# Mutating a minibinder against a DUF192 domain-containing protein

The binder covered a patch of strands and adjoining loops on a DUF192 domain-containing protein from Mycoplasmopsis arginini. Hydrophobic side chains lay there among polar and charged ones.

Target sequence: MNITIGGKNIPGEYLTNPEDIQRGMMGRTSLDGCMVFKMSRGHHSFWMKNCLIPLDIVFVLNGRVTQIHRDCPPPDVHRMNPPRYTGIGDHVIEFEGGTCPDVKVGDKVGIYP

Starting binder, a helical design of 78 residues: MSEEEIEEKVDFIVEALKSLGLSKEELIEVARSTMYNAVKQGELRLAKRLLMRVAKEVGVDPGRLIDELAEVIKEVNQ

In silico complex, binder last:
């Protein structure tokens, strides 16, 4: 699968089942390209639980960017309330921190499973 | 950003918020988050237009959105 975003074509993994979505990037030490989460349309919260690298987290609705969280850090094990990264969407796209193309809310995203 | 671009982006967000069946507090949270991104990117006209259109067309209390925008501006300027 691949996406088009910020004028770039980026290969990725497409996650559709709840188990894969729950696991996400947990335990991974790198991400080549992106990880795309198929979600129900609505308001969603993501977190960095058990993630080992920083991530850019992008929310997409109807093929357009709705929210961008850049350089979300791996969790601090001493923090009792880890931060939540929220947005509205029907998809979420994760990139290794700092690698998401320079895009803004409203920009077009092509998602090709 | 041109006025045409601002209107297109605001139209997209307003229609999205109208279609999702969000709670009152969820609507405020999303509006705040969108205004934050706009202000952080130097797009204050976009943030103000979002405030006006969300209050009028989505039915969010404009006093709440004014307070949120003021807080967002302070946060970005820290």
């Amino acid at each position: 699968m691949n996406i088009t975003i910020g004028g770039k074509n980026i290969p990725g993994e497409y996650l559709t089942n709840p188990e894969d979505i729950q696991r996400g990037m947990m335990g991974r030490t790198s991400l080549d390209g992106c990880m795309v989460f198929k979600m129900s349309r609505g308001h969603h919260s993501f977190w960095m639980k058990n993630c080992l690298i920083p991530l850019d987290i992008v929310f997409v609705l109807n093929g357009r960017v709705t929210q961008i969280h850049r350089d979300c850090p791996p969790p601090d094990v001493h923090r009792m309330n880890p931060p939540r990264y929220t947005g509205i969407g029907d998809h979420v796209i994760e990139f290794e921190g700092g690698t998401c193309p320079d895009v803004k809310v409203g920009d077009k995203v092509g998602i090709y499973p | 950003m041109s006025e045409e671009e601002i209107e297109e982006k605001v139209d997209f967000i307003v229609e999205a918020l109208k279609s999702l069946g969000l709670s009152k507090e969820e609507l405020i949270e999303v509006a705040r988050s969108t205004m934050y991104n706009a202000v952080k990117q130097g797009e204050l006209r976009l943030a103000k237009r979002l405030l006006m259109r969300v209050a009028k067309e989505v039915g969010v209390d404009p006093g709440r959105l004014i307070d949120e925008l003021a807080e967002v501006i302070k946060e970005v300027n820290q």

All structures and binding outcomes here were predicted by modelling the interface, and none was measured. Each design was built from the working design, the best so far, and compared with it.

## Design 1: E8K, I13N, E29I

Glu8 formed a salt bridge with target Arg64, Ile13 rested on target Val105, and Glu29 hydrogen-bonded to target Thr86. Predicted affinity was much lower, and no reliable pose emerged. Placing lysine beside arginine and making a hydrophobic contact polar could both have hurt.

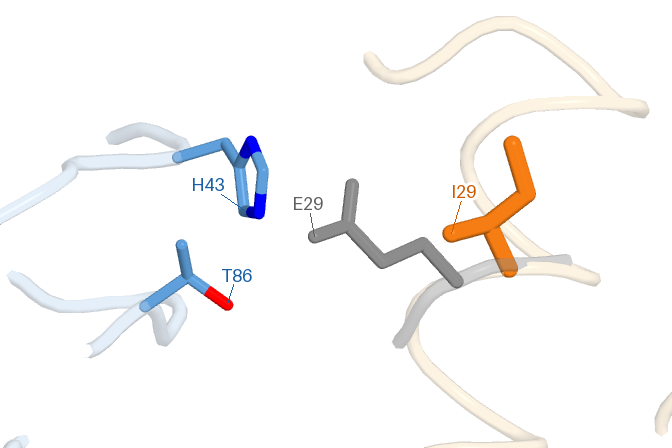
E29I overlaid on the earlier pose near His43 and Thr86, with the old side chain gray, the new one orange and target residues blue. Throughout, dashed lines are the polar contacts of just the one model drawn; the discussion ignores those that don't recur across predictions.

## Design 2: E26W, N37M

Glu26 grazed target His43, while Asn37 hydrogen-bonded to target Gln67. The modelled interaction got far weaker, leaving the binder's placement uncertain. Methionine lacks asparagine's amide, so a lost hydrogen bond may have contributed.

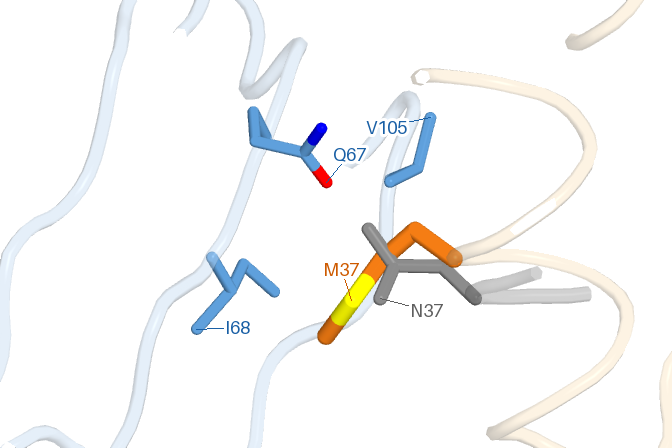
N37M with target Gln67, Ile68 and Val105.

## Design 3: L17S, L22F

Both leucines brushed target Ile88, and Leu22 also reached target His43. By the model, this design was much less likely to bind and had no dependable pose. Such light contacts hardly explained the loss; the binder's own packing may have suffered.

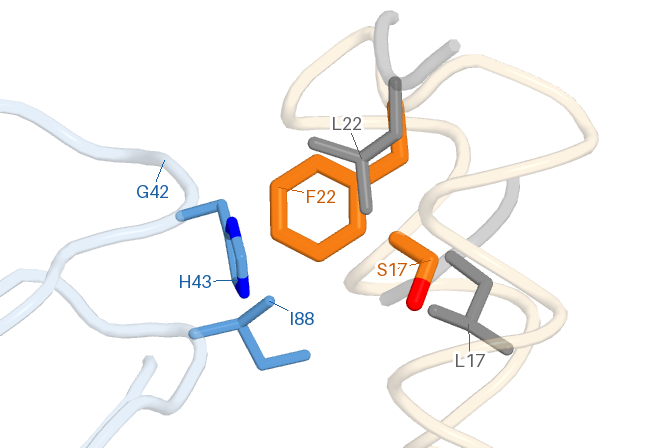
L22F and L17S overlaid on the earlier pose near target His43 and Ile88.

## Design 4: N37M, Q41Y

Asn37 bonded to target Gln67, and the binder's Gln41 lay against target Lys104. A far weaker binder was expected, with no convincing pose. Methionine at 37 had now accompanied two losses, though never alone.

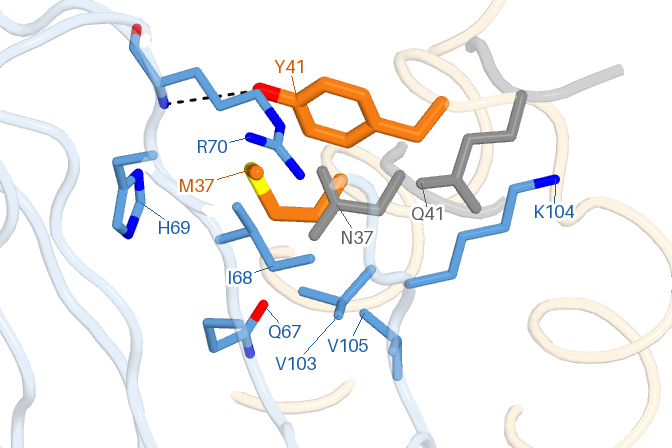
Q41Y and N37M with target Gln67, Ile68 and Lys104.

## Design 5: E26Y, E29G, S33Y

Glu26 skimmed target His43, while Glu29 and Ser33 hydrogen-bonded to target Thr86 and Gln67, respectively. Predicted affinity fell sharply, and the pose was unresolved. Tyrosine may have crowded position 33, and glycine tends to destabilize helices.

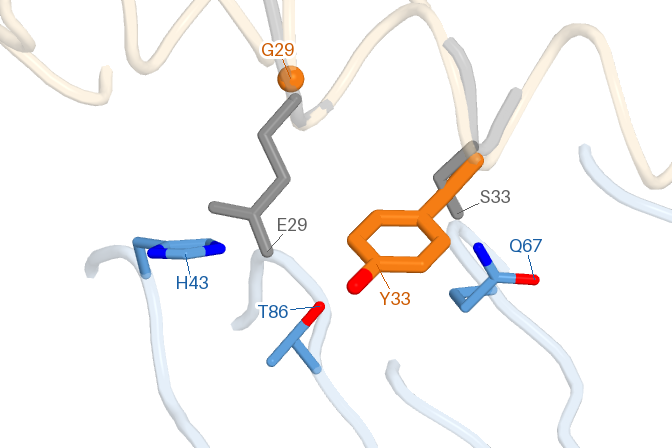
S33Y and E29G overlaid on the earlier pose near target Gln67 and Thr86.

## Design 6: T34I, L46M

Thr34 just reached target Val105, and Leu46 had no consistent target contact. The modelled interaction got stronger, and this became the working design.

Ile34 lightly touched target Thr66, Gln67 and Val105, and Met46 brushed Val105. The binder's Val30 gained packing against target His43, while its Lys9 lost a hydrogen bond to the Val105 backbone. More nonpolar surface around Val105 plausibly helped, though neither mutation was isolated.

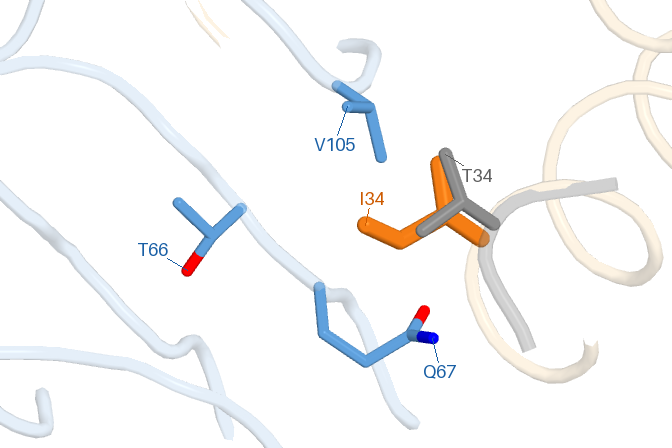
T34I with target Thr66, Gln67 and Val105.

## Design 7: E26N, E29D, E43R

Glu26 and Glu29 grazed target His43, with Glu29 also near target Thr86. The binder's Glu43 formed a salt bridge with target Lys104. Binding became much less likely in the model, which found no trustworthy pose. Arginine may have repelled Lys104.

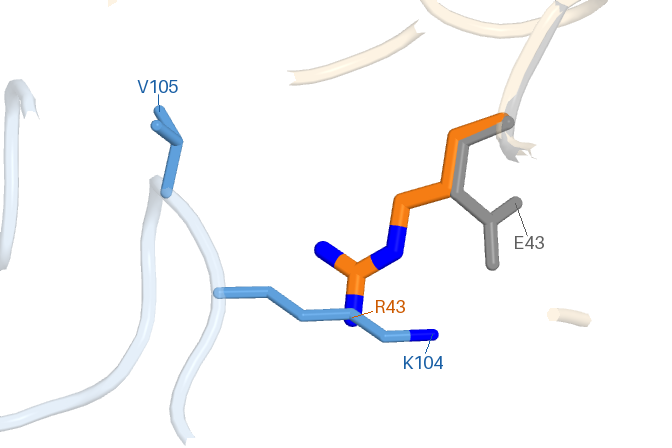
E43R overlaid on the earlier pose near target Lys104 and Val105.

## Design 8: E8P, L20P

Glu8 paired with target Arg64, and Leu20 nestled against target Arg41 and Ile88. Predicted affinity was far lower, with no settled pose. Proline lacks the backbone NH that helices use, so two prolines probably distorted the first helix.

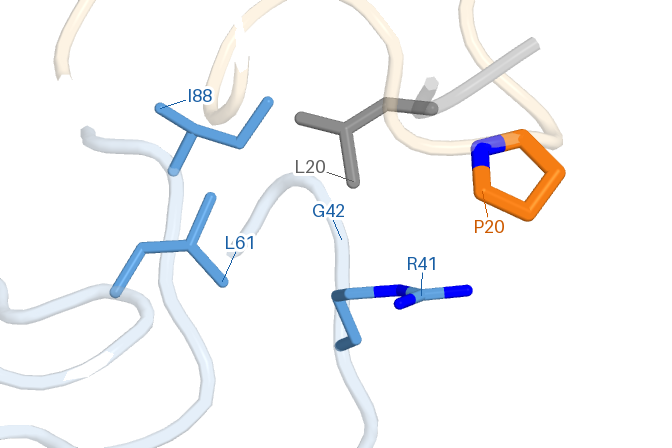
L20P with target Arg41 and Ile88.

## Design 9: I13L, S33N

Ile13 sat on target Val105, and Ser33 made hydrogen bonds with target Gln67, one involving backbone. This design was expected to be a much stronger binder, and both mutations were carried forward.

Leu13 stayed on Val105. Asn33 kept the backbone bond and traded the other for one to target Thr86. The binder's Asn37 now packed against target Ile68, Met46 settled onto Val105, and Gln41 bonded to the Val105 backbone. Together, the mutations seemed to seat the binder more closely.

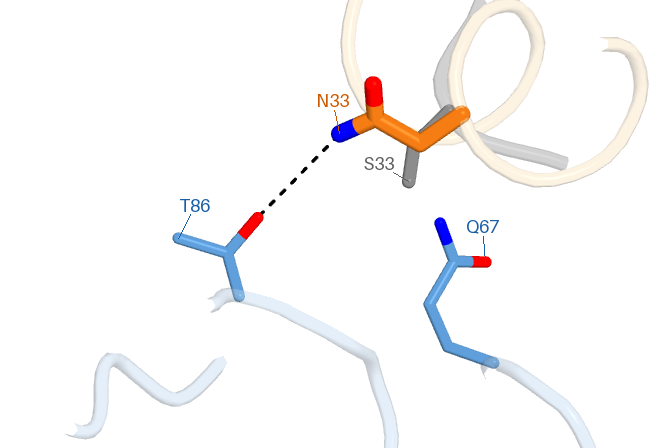
S33N with target Gln67 and Thr86.

## Design 10: E26D, N37G

Glu26 skimmed target His43. Asn37 hydrogen-bonded to the backbone of target Ile68 and leaned on Ile68 and Val105. The modelled interaction weakened greatly. Asp26 kept its light contact, but Gly37 merely grazed target Gln67, making the lost side chain at 37 the likelier cause.

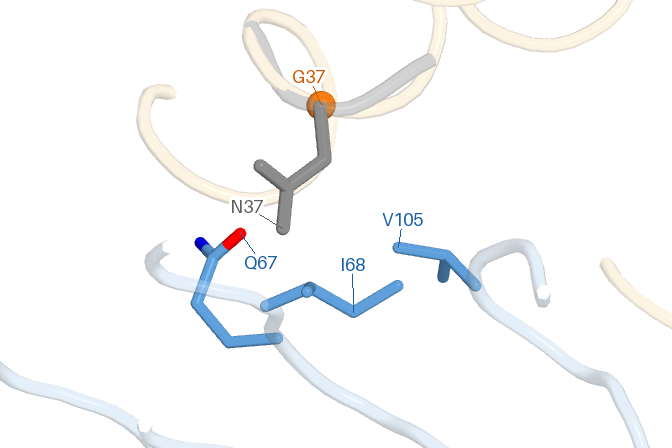
N37G with target Gln67, Ile68 and Val105.

## Design 11: F12D, I34T, E43W

Phe12 covered target Leu61, Arg64 and Thr66; Ile34 brushed target Thr66, Gln67 and Val105; and Glu43 paired with target Lys104. Predicted affinity dropped steeply, and no credible pose remained. Among other changes, a small charged aspartate probably could not replace the ring's broad packing.

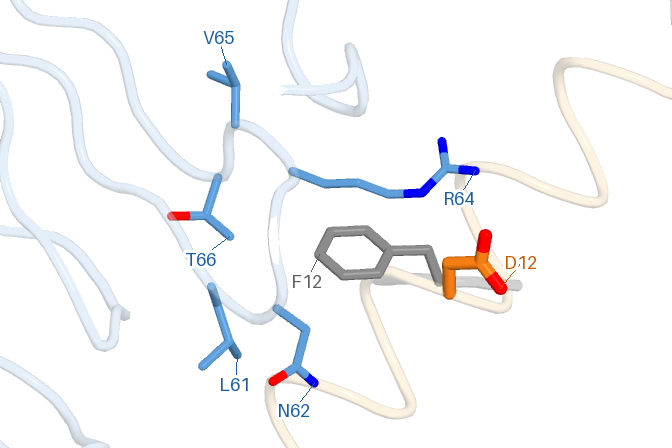
F12D overlaid on the earlier pose near target Leu61, Arg64 and Thr66.

## Design 12: S19I, I34K

Ser19 hydrogen-bonded to target Arg41, and Ile34 lay lightly against target Thr66, Gln67 and Val105. The model rated binding far less likely and could not place the binder with confidence. Losing the hydroxyl or partly burying a lysine might have been responsible.

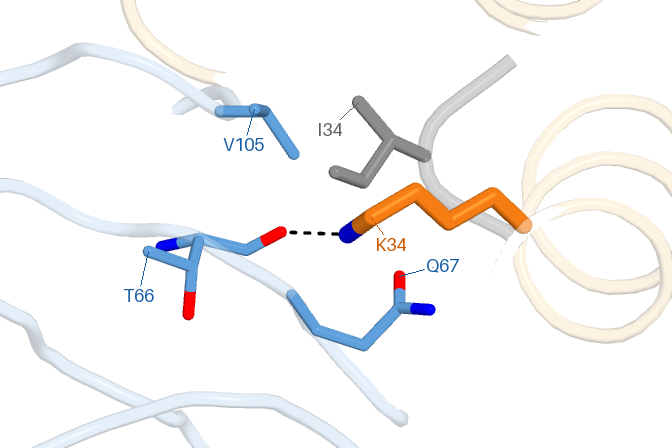
I34K with target Thr66, Gln67 and Val105.

## Design 13: K9D, L20V, I34V

Lys9 packed against target Gly106 and formed a salt bridge with target Asp107. Leu20 contacted target Arg41 and Ile88, and Ile34 grazed target Thr66, Gln67 and Val105. A much weaker binder was predicted.

Asp9 made only glancing contacts, Val20 exchanged Arg41 for target Gly42, and Val34 packed on Val105. The binder's Met1 and Leu22 gained contacts, but its Glu8 lost the salt bridge to target Arg64. Losing both salt bridges probably outweighed the new packing.

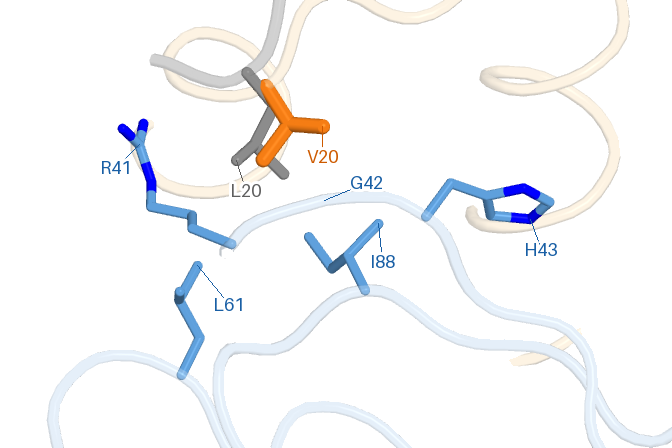
L20V with target Arg41, Gly42 and Ile88.

## Design 14: L13Y, Q41L

Leu13 rested on target Val105. The binder's Gln41 lay against target Lys104 and hydrogen-bonded to the backbone of target Val103 and Val105. Predicted affinity was much lower, without a reliable pose. Leucine's side chain could not make those bonds, and tyrosine may have been too large.

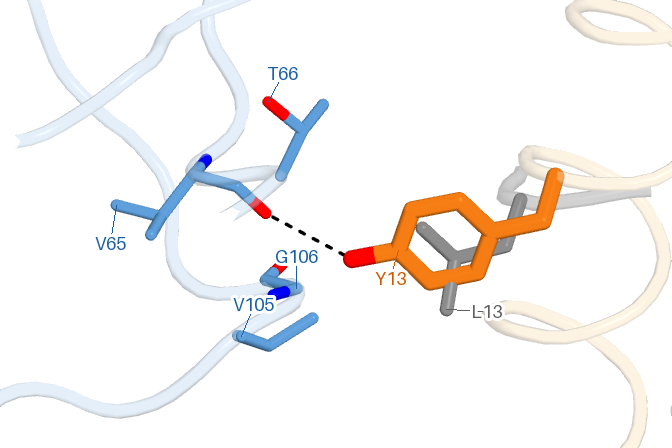
L13Y with target Thr66, Val105 and Gly106.

## Design 15: L13Y, A16K

Leu13 contacted target Val105, while Ala16 just reached target Leu61 and Ile88. The modelled interaction became far weaker and the pose uncertain. Both replacements added bulk, suggesting limited room along this helix face.

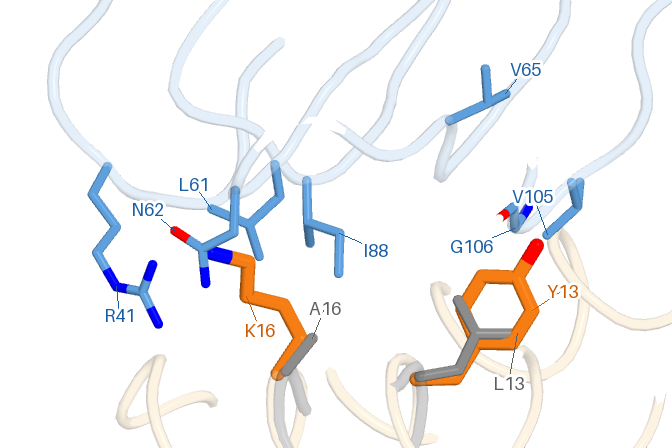
L13Y and A16K overlaid on the earlier pose near target Leu61, Ile88 and Val105.

## Design 16: F12Q, E29S

Phe12 spanned target Leu61, Arg64 and Thr66, whereas Glu29 only skimmed target His43 and Thr86. This design was much less likely to bind, by the model, and lacked a dependable pose. The ring, with its fuller contacts, was probably the greater loss.

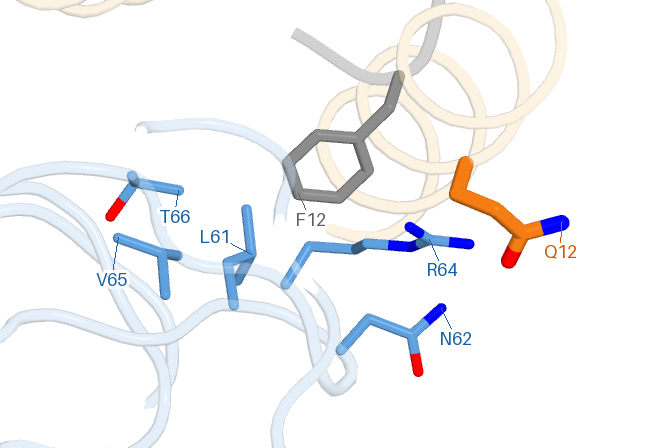
F12Q with target Leu61, Arg64 and Thr66.

## Design 17: L20Y, V30K, M46F

Leu20 packed against target Arg41 and Ile88, Val30 against target His43 and Ile88, and Met46 against target Val105. Expected affinity fell heavily, and no convincing pose appeared. Two aromatic rings and a charge may have disrupted these close aliphatic contacts.

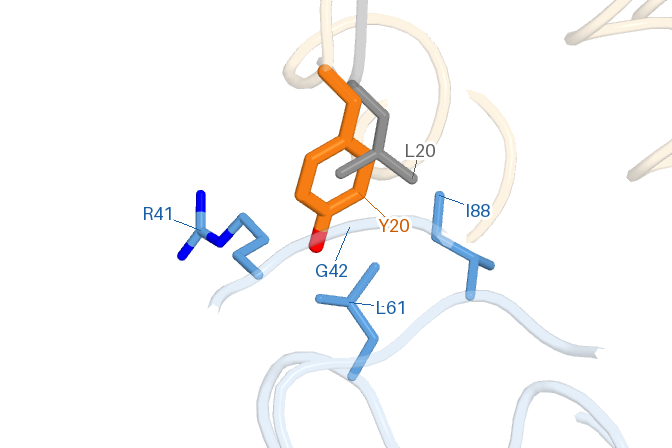
L20Y with target Arg41, Leu61 and Ile88.

## Design 18: A31L, N37S, E43Q

Ala31 made no lasting target contact. Asn37 bonded to the backbone of target Ile68 and touched Ile68 and Val105, and Glu43 formed its salt bridge with target Lys104. Predicted affinity was higher, so this became the working design.

Leu31 still had no steady target contact. Ser37 kept the backbone bond and packed against target Gln67. Gln43 gave up the salt bridge but lay against Lys104 and Val105, bonding to the latter's backbone. The binder's Lys9 regained its Val105 bond and Ala38 packed there, while Gln41 gained Ile68 but lost its bonds to Val103 and Val105. A closer fit around Val105 may explain the joint gain.

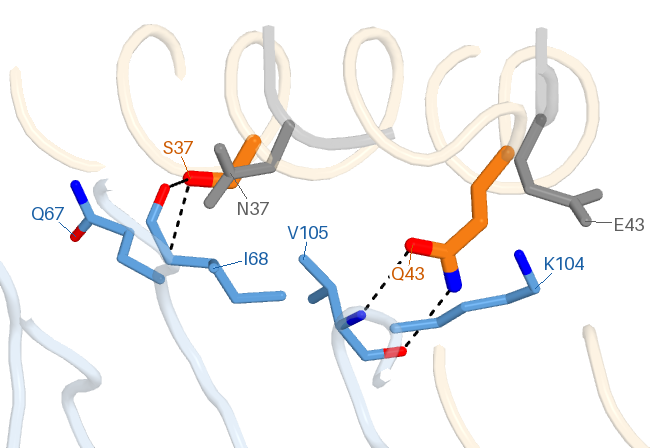
N37S and E43Q with target Gln67, Ile68, Lys104 and Val105.

## Design 19: E5M, F12W

Glu5 sat near the like charge of target Asp107, and Phe12 covered target Leu61, Arg64 and Thr66. The modelled interaction got much weaker. Met5 had no stable target contact and Trp12 touched the same three residues as before, so the contacts did not explain the loss.

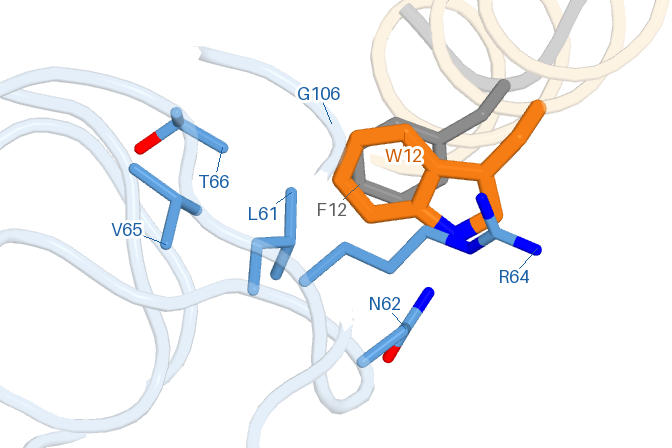
F12W with target Leu61, Arg64 and Thr66.

## What the predictions favored

Design 18 was the best overall, carrying I13L, A31L, S33N, T34I, N37S, E43Q and L46M. Its interface was modelled confidently, and its predicted affinity was far higher than the starting binder's.

Final sequence: MSEEEIEEKVDFLVEALKSLGLSKEELIEVLRNIMYSAVKQGQLRMAKRLLMRVAKEVGVDPGRLIDELAEVIKEVNQ

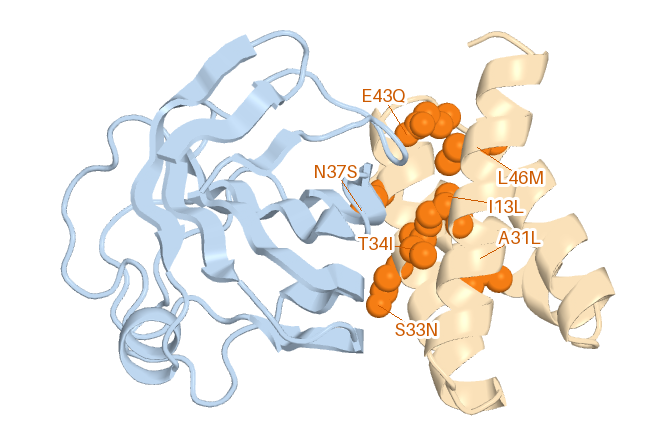
The final complex, with the target pale blue, the binder pale orange and side chains that differ from the start as orange spheres.

Because mutations always came in groups, preferences at single positions remained inferences. The predictions favored aliphatic side chains at two sites: the binder's Leu13, Ala38 and Met46 around target Val105, with Ile34 nearby, and its Leu20 and Val30 on target Ile88. Phenylalanine at binder position 12 suited target Leu61, Arg64 and Thr66.

Compact polar residues were favored along the target's strands, with the binder's Asn33 bonding to Thr86 and Ser37 to the Ile68 backbone. Binder glutamines at 41 and 43 fitted the loop holding target Lys104 and Val105. The best design also kept the binder's Glu8, Lys9 and Ser19 paired with target Arg64, Asp107 and Arg41, respectively.

The predictions argued against reversing charges at binder positions 8, 9 or 43, placing proline or glycine in the helices, adding lysine beside the hydrophobic contacts, and putting bulkier aromatic rings at 12, 13, 20, 33 or 46.